# Mutations in a minibinder against Shewanella TorD

The target is the molecular chaperone TorD from Shewanella.

Target sequence: MRLGLLIANLFNALGVNSVEASMTISREEMQAMAQVLHNLWFQPPSAELLAQFSQVDWCQEWPLARSQASMQGCELLSKPQASLDELLKDYSRLFIGPGVPLCPPWGSVYLCETGLLNDVSTQALMAFYRQAGINIDSERNEPLDHMGLLLAMLANGLGADAALGSDEIYCSDAWLAQLLAQFIMTFAPACIDRLADHSDTDYYRALALLTRDYLQQLTVWLELQG

Starting 80-residue minibinder: MKLSESFVKYLREMIKEGYKVYVVDSNGKKEELPNAEYESDDTGKITIVLEKEGERLTYFLSAKDGEYVPYLEIEYRKKR

In silico complex, binder last:
């Protein structure tokens, strides 16, 4: 093994503590990670998506790969993946059915006594968006508290300051911190635990590791911006 | 693959109304589309953002039948 490759492998294996990683991460990088995680949560595996993922050097390109949890997730994504059939079976078992999904990806399932979709916590989320002047149109009839759609909203909000050019309160870092604290982190740890406990593939084990670390790092990152 | 023809026509009308158009690909790479044209081998979900002072429209698009097609729209309008 060449000396340079050994040194690079050593730094990757040692990682970086989560606070240091989050302090050096740009807003654009935080947005990019939210976009990738949105795709993994919301899009079923496909041959084209897997081909793109196989071309990514995850351990080098994932901004939080210095964290131990994210490094583990990136290492899993860097390995040969299960077949498309196996990934689709795991996706269906975890998020779709038949029957009750093993990892229901909607907040109201975890937060409300009924365990049903579109309950009071979902309506609170919609009111929270509306108070910020945000209108949402979804033609797919997916409840807005779906983990994948919450990650899409984080990606949208992380881009807002650049788009609007000022510290407006409705997509400000303070607003994003409130979204994360009240509507995501209230259920995401339990949801991610179910993903980690029930996934049959390294693809979805990696999603659990990357999502948990991302949400924790984003929480700290948003506090440091304010 | 390309943005659907109907969406390109819509984006060009919005450029005439004064919006700037940006794409964010599935890897988070951002670029401006001054003519609303975009072509990529990326089959992941992408984002199109339209910006005008006091207003932002965000479209999340997925690959369908060889084109990018919107599935989620987020609209913000600044109030006085």

All structures and outcomes described here come from computation, not from experiment.

## Step 1: Glu55→Met, Glu73→His, Arg77→Leu

Binder Glu55 (strand 4) has no stable target contact. On strand 5, Glu73 pairs backbones with the like-charged target Asp137, and Arg77 grazes target Gly133. Introduced into the starting design, the mutations produce a large loss in predicted binding and are dropped. Met55 brushes target Leu164, while His73 and Leu77 pack and pair backbones with Asp137 and Gly133, respectively. These contacts do not explain the loss.

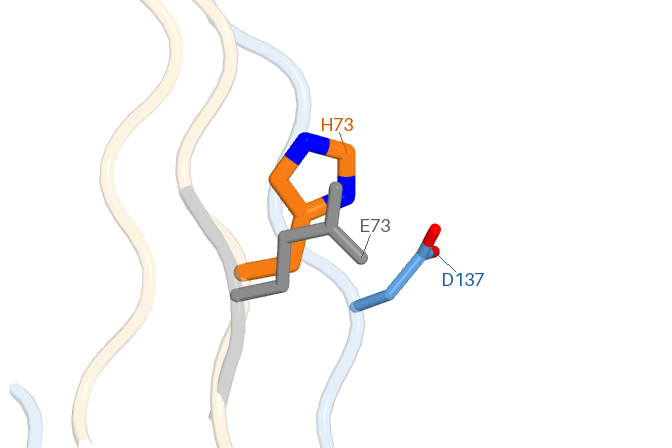
Glu73→His beside target Asp137, with the old side chain gray, the new one orange and target residues blue. These views use one predicted model apiece and draw its polar contacts as dashes; the text goes by what most predictions agree on, which may be fewer bonds.

## Step 2: Asp42→Asn, Ile46→Leu, Tyr76→Pro

Binder loop residue Asp42 hydrogen-bonds to target Gln52, Ile46 (strand 3) grazes target Gln35, and Tyr76 (strand 5) lies against target Gly133 and Tyr170. This form is predicted to perform far worse than the start. No reliable binding arrangement emerges. Proline, lacking a backbone NH, may disrupt strand 5, but its effect is not isolated.

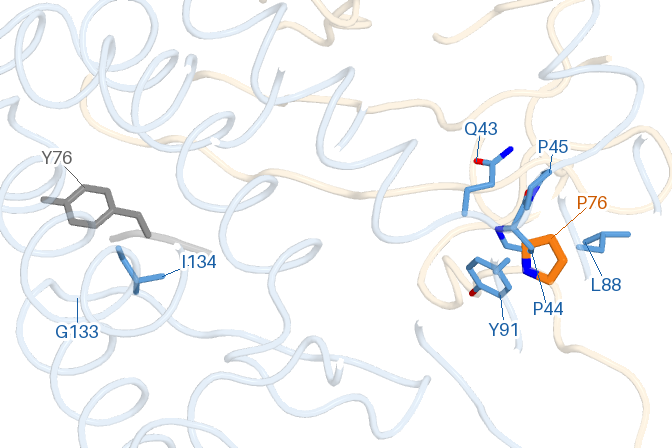
Tyr76→Pro, laid onto the earlier design's pose, near target Tyr91, Gly133 and Ile134.

## Step 3: Asn27→Lys, Thr47→Ile, Glu51→Lys

Binder loop residue Asn27 grazes target Ala32 and Val36. On strand 3, Thr47 hydrogen-bonds to target Gln35 and Glu51 brushes target Ala163. The combination improves predicted binding and is carried forward. Ile47 packs against Gln35, and neither lysine holds a steady contact. Binder Leu72 now reaches target Leu149, and binder Arg77 pairs backbones with target Gly133. Better packing may contribute, though no single mutation can be credited.

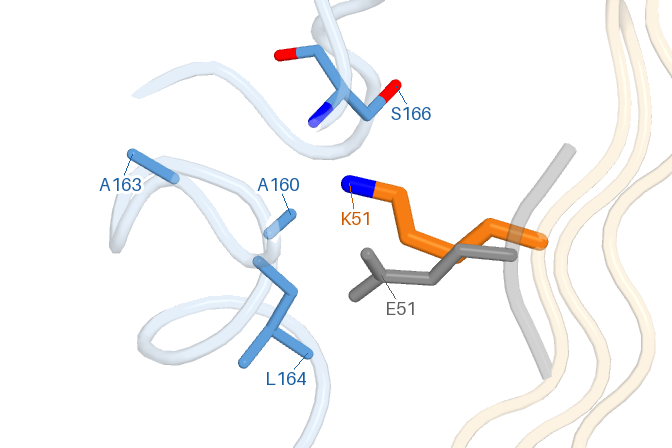
Glu51→Lys near target Ala163, Leu164 and Ser166.

## Step 4: Lys30→Arg

Binder Lys30 (strand 2) has no persistent target partner. The modelled interaction is essentially unaffected, and lysine stays. Arg30 only skims target Ala160 and Asp161, probably too lightly to matter.

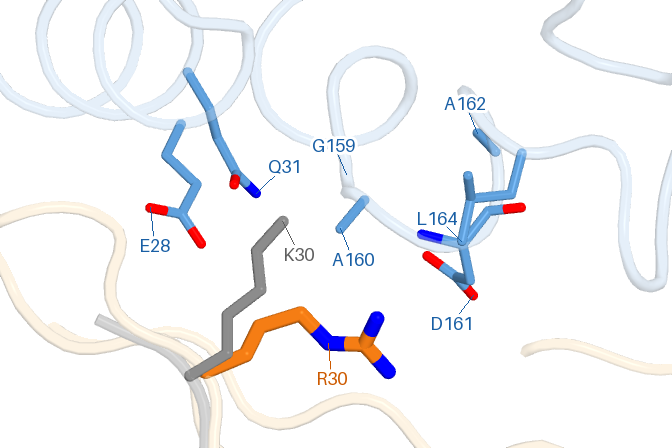
Lys30→Arg near target Ala160 and Asp161.

## Step 5: Tyr71→Phe

Binder Tyr71 (strand 5) hydrogen-bonds to target His38, rests against His38 and Phe42, and pairs backbones with target Glu139. Introduced into the best design so far, the mutation produces a large loss in predicted binding. Phe71 keeps the Phe42 and Glu139 contacts but loses His38, suggesting that the hydroxyl helps anchor the ring.

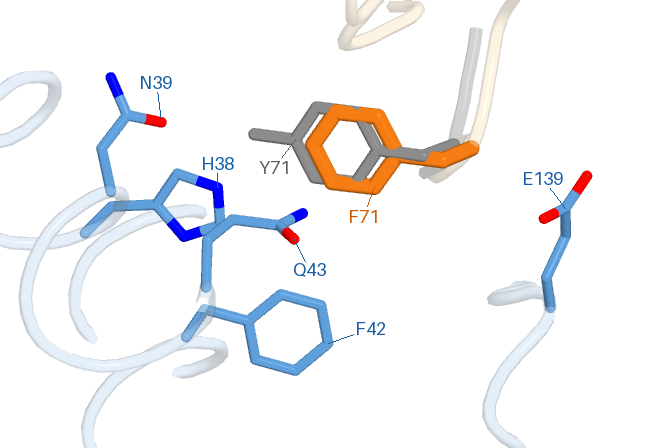
Tyr71→Phe beside target His38, Phe42 and Glu139.

## Step 6: Lys79→Gln

Binder Lys79, in the C-terminal loop, lies against target Gly133. The glutamine form is predicted to perform on a par with the best design so far and is not kept. Gln79 retains that contact and hydrogen-bonds to the backbone of target Arg130, perhaps merely replacing a bond to water.

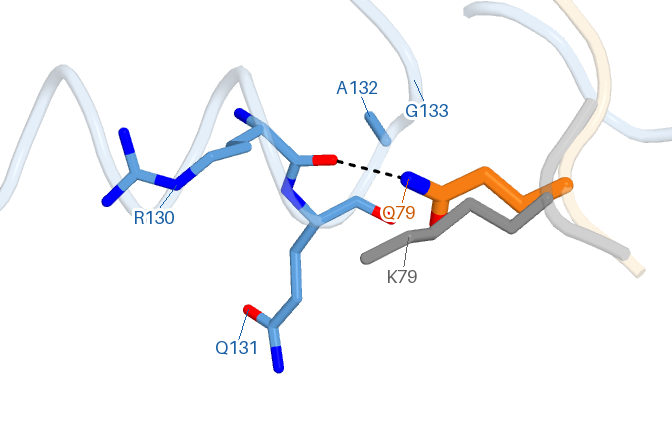
Lys79→Gln near target Arg130 and Gly133.

## Step 7: Lys51→Glu, Arg56→Glu, Glu75→Arg

Binder Lys51 has no steady partner, and Glu75 (strand 5) pairs backbones with target Asn135. Binder Arg56 (strand 4) hydrogen-bonds to target Tyr170 and the Gly159 backbone, and contacts Ala160 and Leu164. The set barely moves predicted binding and is not kept. Glu51 and Glu56 touch Leu164, and Glu56 keeps the Tyr170 bond but loses Gly159. Arg75 adds a salt bridge to target Asp137, so gains and losses may cancel.

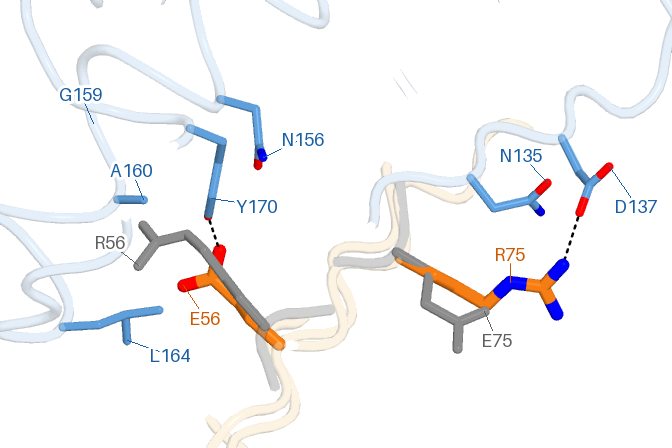
Arg56→Glu and Glu75→Arg near target Asn135, Asp137, Leu164 and Tyr170.

## Step 8: Tyr76→Arg

Binder Tyr76 rests against target Tyr170. With arginine, the modelled interaction suffers severely. Arg76 contacts target Ile134 and Tyr170 and hydrogen-bonds to the Ala132 backbone, but a flexible, charged side chain probably suits this largely nonpolar patch less well than a ring.

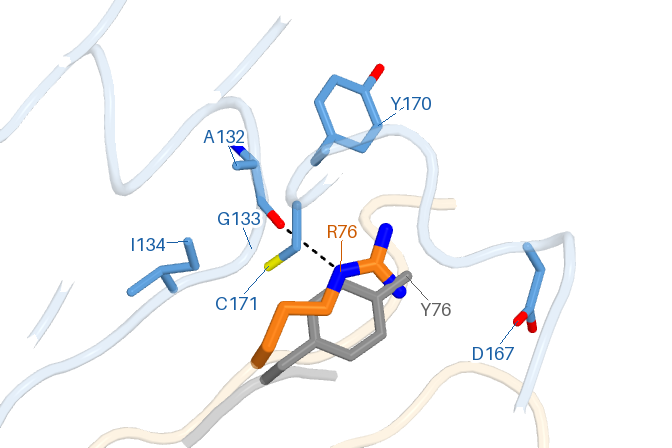
Tyr76→Arg among target Ala132, Ile134 and Tyr170.

## Step 9: Phe60→Tyr, Leu72→Glu, Tyr76→Arg

Binder Phe60 (strand 4) contacts target His38 and Ala152, Leu72 (strand 5) contacts target Ser138 and Leu149, and Tyr76 meets target Tyr170. Together the mutations produce a large loss in predicted binding. The binder cannot be placed with confidence. Arg76 is already damaging alone, and a carboxylate beside Leu149 may add to the cost.

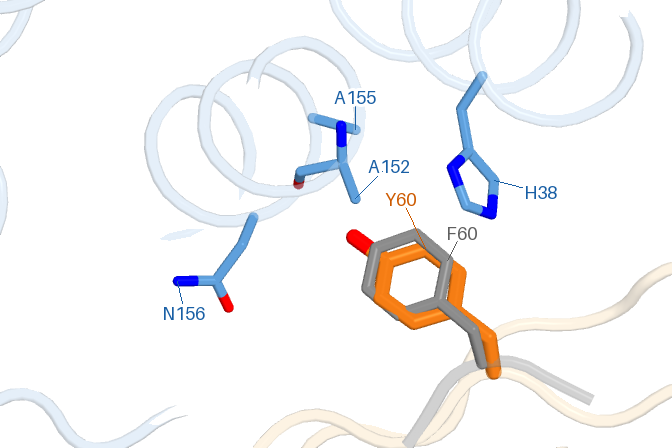
Phe60→Tyr, laid onto the earlier design's pose, near target His38, Ala152 and Ala155.

## Step 10: Glu73→Thr

Binder Glu73 pairs backbones with target Asp137, bringing their negative charges close. The threonine form is predicted to match the best design so far, and glutamate stays. Thr73 preserves the pairing without the charge, suggesting that the repulsion costs little.

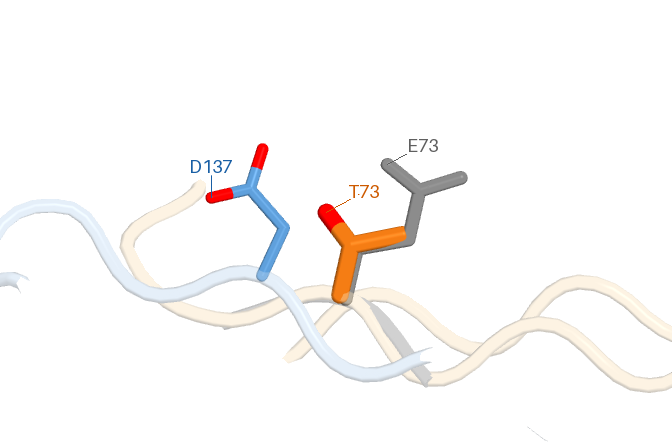
Glu73→Thr beside target Asp137.

## Step 11: Lys79→Arg

Binder Lys79 sits against target Gly133. Arginine does not appreciably move predicted binding and is not kept. Arg79 only brushes target Arg130 and Gly133. As with glutamine, the result suggests that this side chain contributes little.

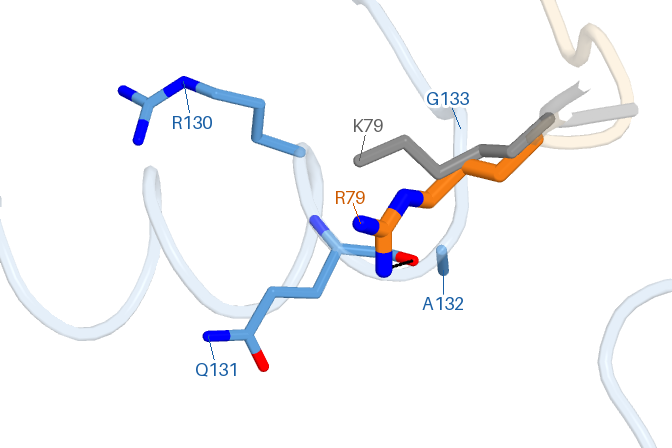
Lys79→Arg near target Arg130 and Gly133.

## Step 12: Gly44→Leu

Binder loop residue Gly44 makes only glancing contact with target Gln52. The modelled interaction benefits, and leucine is carried forward. Leu44 packs against target Leu49 and Phe53, and the backbones of binder Thr43 and Leu44 hydrogen-bond to Gln52. Leucine probably covers a hydrophobic helical surface that glycine leaves open.

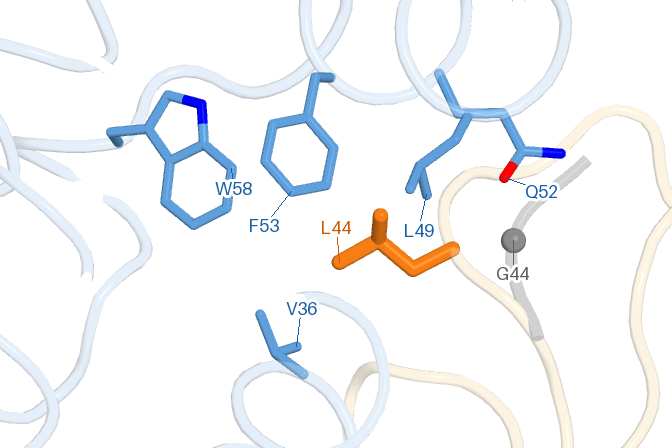
Gly44→Leu among target Leu49, Gln52, Phe53 and Trp58.

## Step 13: Lys30→Arg

In the best design so far, binder Lys30 now forms a salt bridge with target Asp161. Introduced here, arginine produces no net change in predicted binding and is not kept. Arg30 preserves the bridge and hydrogen-bonds to the backbone of target Gly159, apparently to little effect.

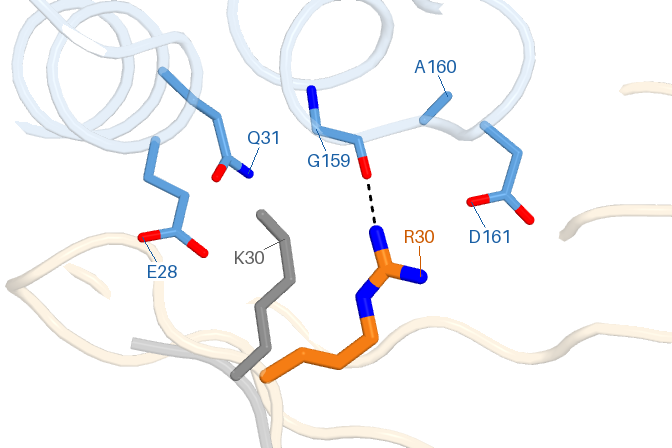
Lys30→Arg near target Gly159 and Asp161.

## Step 14: Val24→Met, Phe60→Ser, Tyr71→Phe

Binder Val24 (strand 1) grazes target Gln31 and Gln35. Binder Phe60 covers target His38, Ala152 and Ala155, and binder Tyr71 hydrogen-bonds to His38. This form is predicted to perform worse than the best design so far. Met24 and Ser60 make only faint contacts, and Phe71 packs against His38 without the bond. The missing hydroxyl and lost Phe60 ring are plausible causes, though their shares are unresolved.

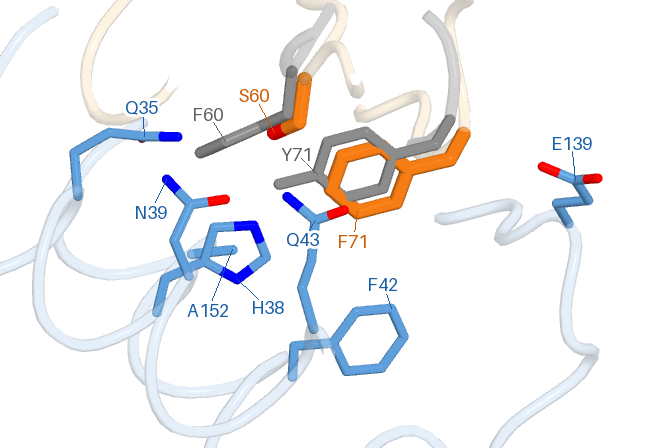
Tyr71→Phe and Phe60→Ser near target His38, Phe42 and Ala152.

## Step 15: Lys51→Asn, Leu72→Thr, Ile74→Met

Binder Lys51 now contacts target Leu164 and forms a salt bridge with target Glu168. On strand 5, Leu72 meets target Ser138 and Leu149, while Ile74 nestles among target Ile136, Ala152, Met153 and Asn156. The combination greatly impairs predicted binding. The binder shifts, Asn51 and Thr72 retain only light contacts, and Met74 loses Met153 and Asn156. Weaker hydrophobic packing is a likely cause, but no mutation is isolated.

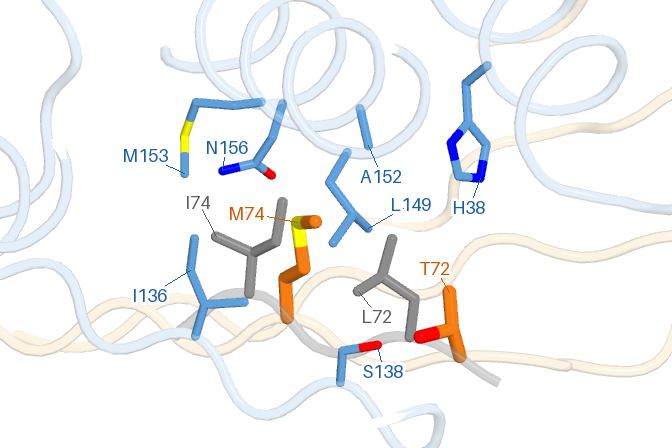
Ile74→Met and Leu72→Thr near target Ile136, Ser138, Leu149 and Met153.

## Step 16: Lys30→Gly

Binder Lys30 forms a salt bridge with target Asp161. With glycine, the modelled interaction is essentially unaffected, and lysine stays. Gly30 skims target Ala163 and Leu164, while binder Arg56 takes over the bridge, which may compensate.

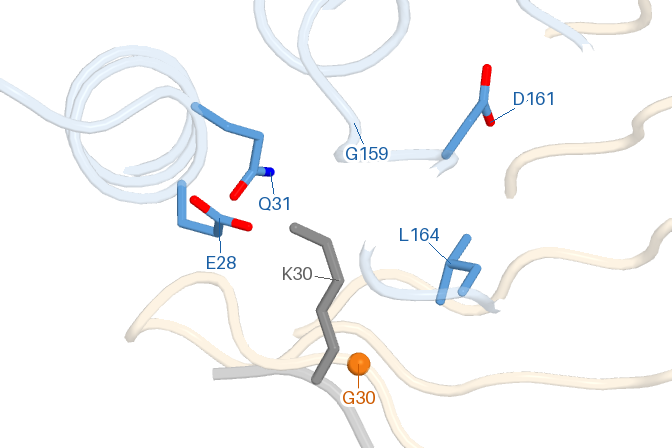
Lys30→Gly near target Asp161 and Leu164.

## Step 17: Lys45→Gly

Binder loop residue Lys45 lies against target Asn39, and its backbone hydrogen-bonds to target Gln35. Introduced into the best design so far, glycine produces a large gain in predicted binding and is kept. Gly45 retains the Gln35 bond. The backbones of binder Val24 and Asp25 now also bond to Gln35, and that of binder Thr43 to Asn39. Removing the long side chain probably lets the loop settle closer to the target helix.

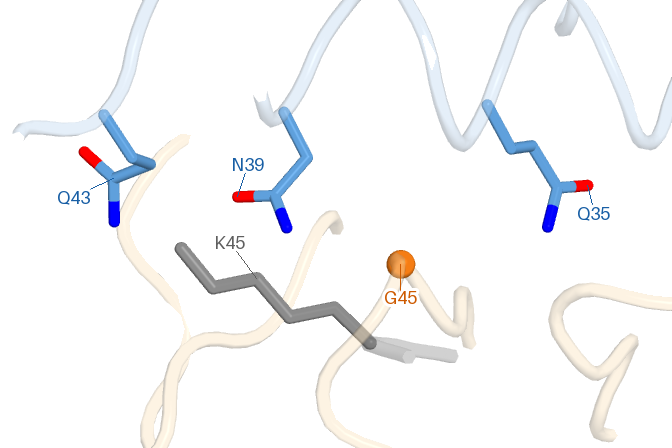
Lys45→Gly near target Gln35, Asn39 and Gln43.

## Asn27→Lys, Gly44→Leu, Lys45→Gly, Thr47→Ile and Glu51→Lys together

The best design overall carries these mutations. Its interface is modelled with confidence, and its predicted binding is far better than that of the start.

Final sequence: MKLSESFVKYLREMIKEGYKVYVVDSKGKKEELPNAEYESDDTLGIIIVLKKEGERLTYFLSAKDGEYVPYLEIEYRKKR

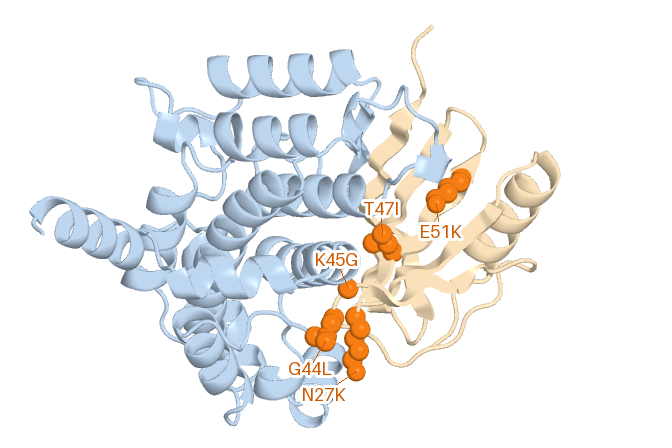
The final complex, with the target pale blue, the binder pale orange and side chains that differ from the start as orange spheres.

The predictions favor a binder strand whose residues 71, 73, 75 and 77 pair backbones with target Glu139, Asp137, Asn135 and Gly133. Along it, they favor tyrosine at 71, with its hydroxyl toward target His38, and a ring at 76 against target Tyr170. Hydrophobic binder residues Ile47, Phe60, Leu72 and Ile74 also appear useful, although that evidence comes from combined mutations. In the binder loop, the preference is for leucine at 44, against target Phe53 and Trp58, followed by glycine at 45.

Binder positions 30 and 79 tolerate every replacement tried, and extra hydrogen bonds there bring no predicted gain. The changes to avoid are removal of the Tyr71 hydroxyl, arginine at 76 and lysine at 45, and probably also proline within strand 5 or polar residues at 60 and 72.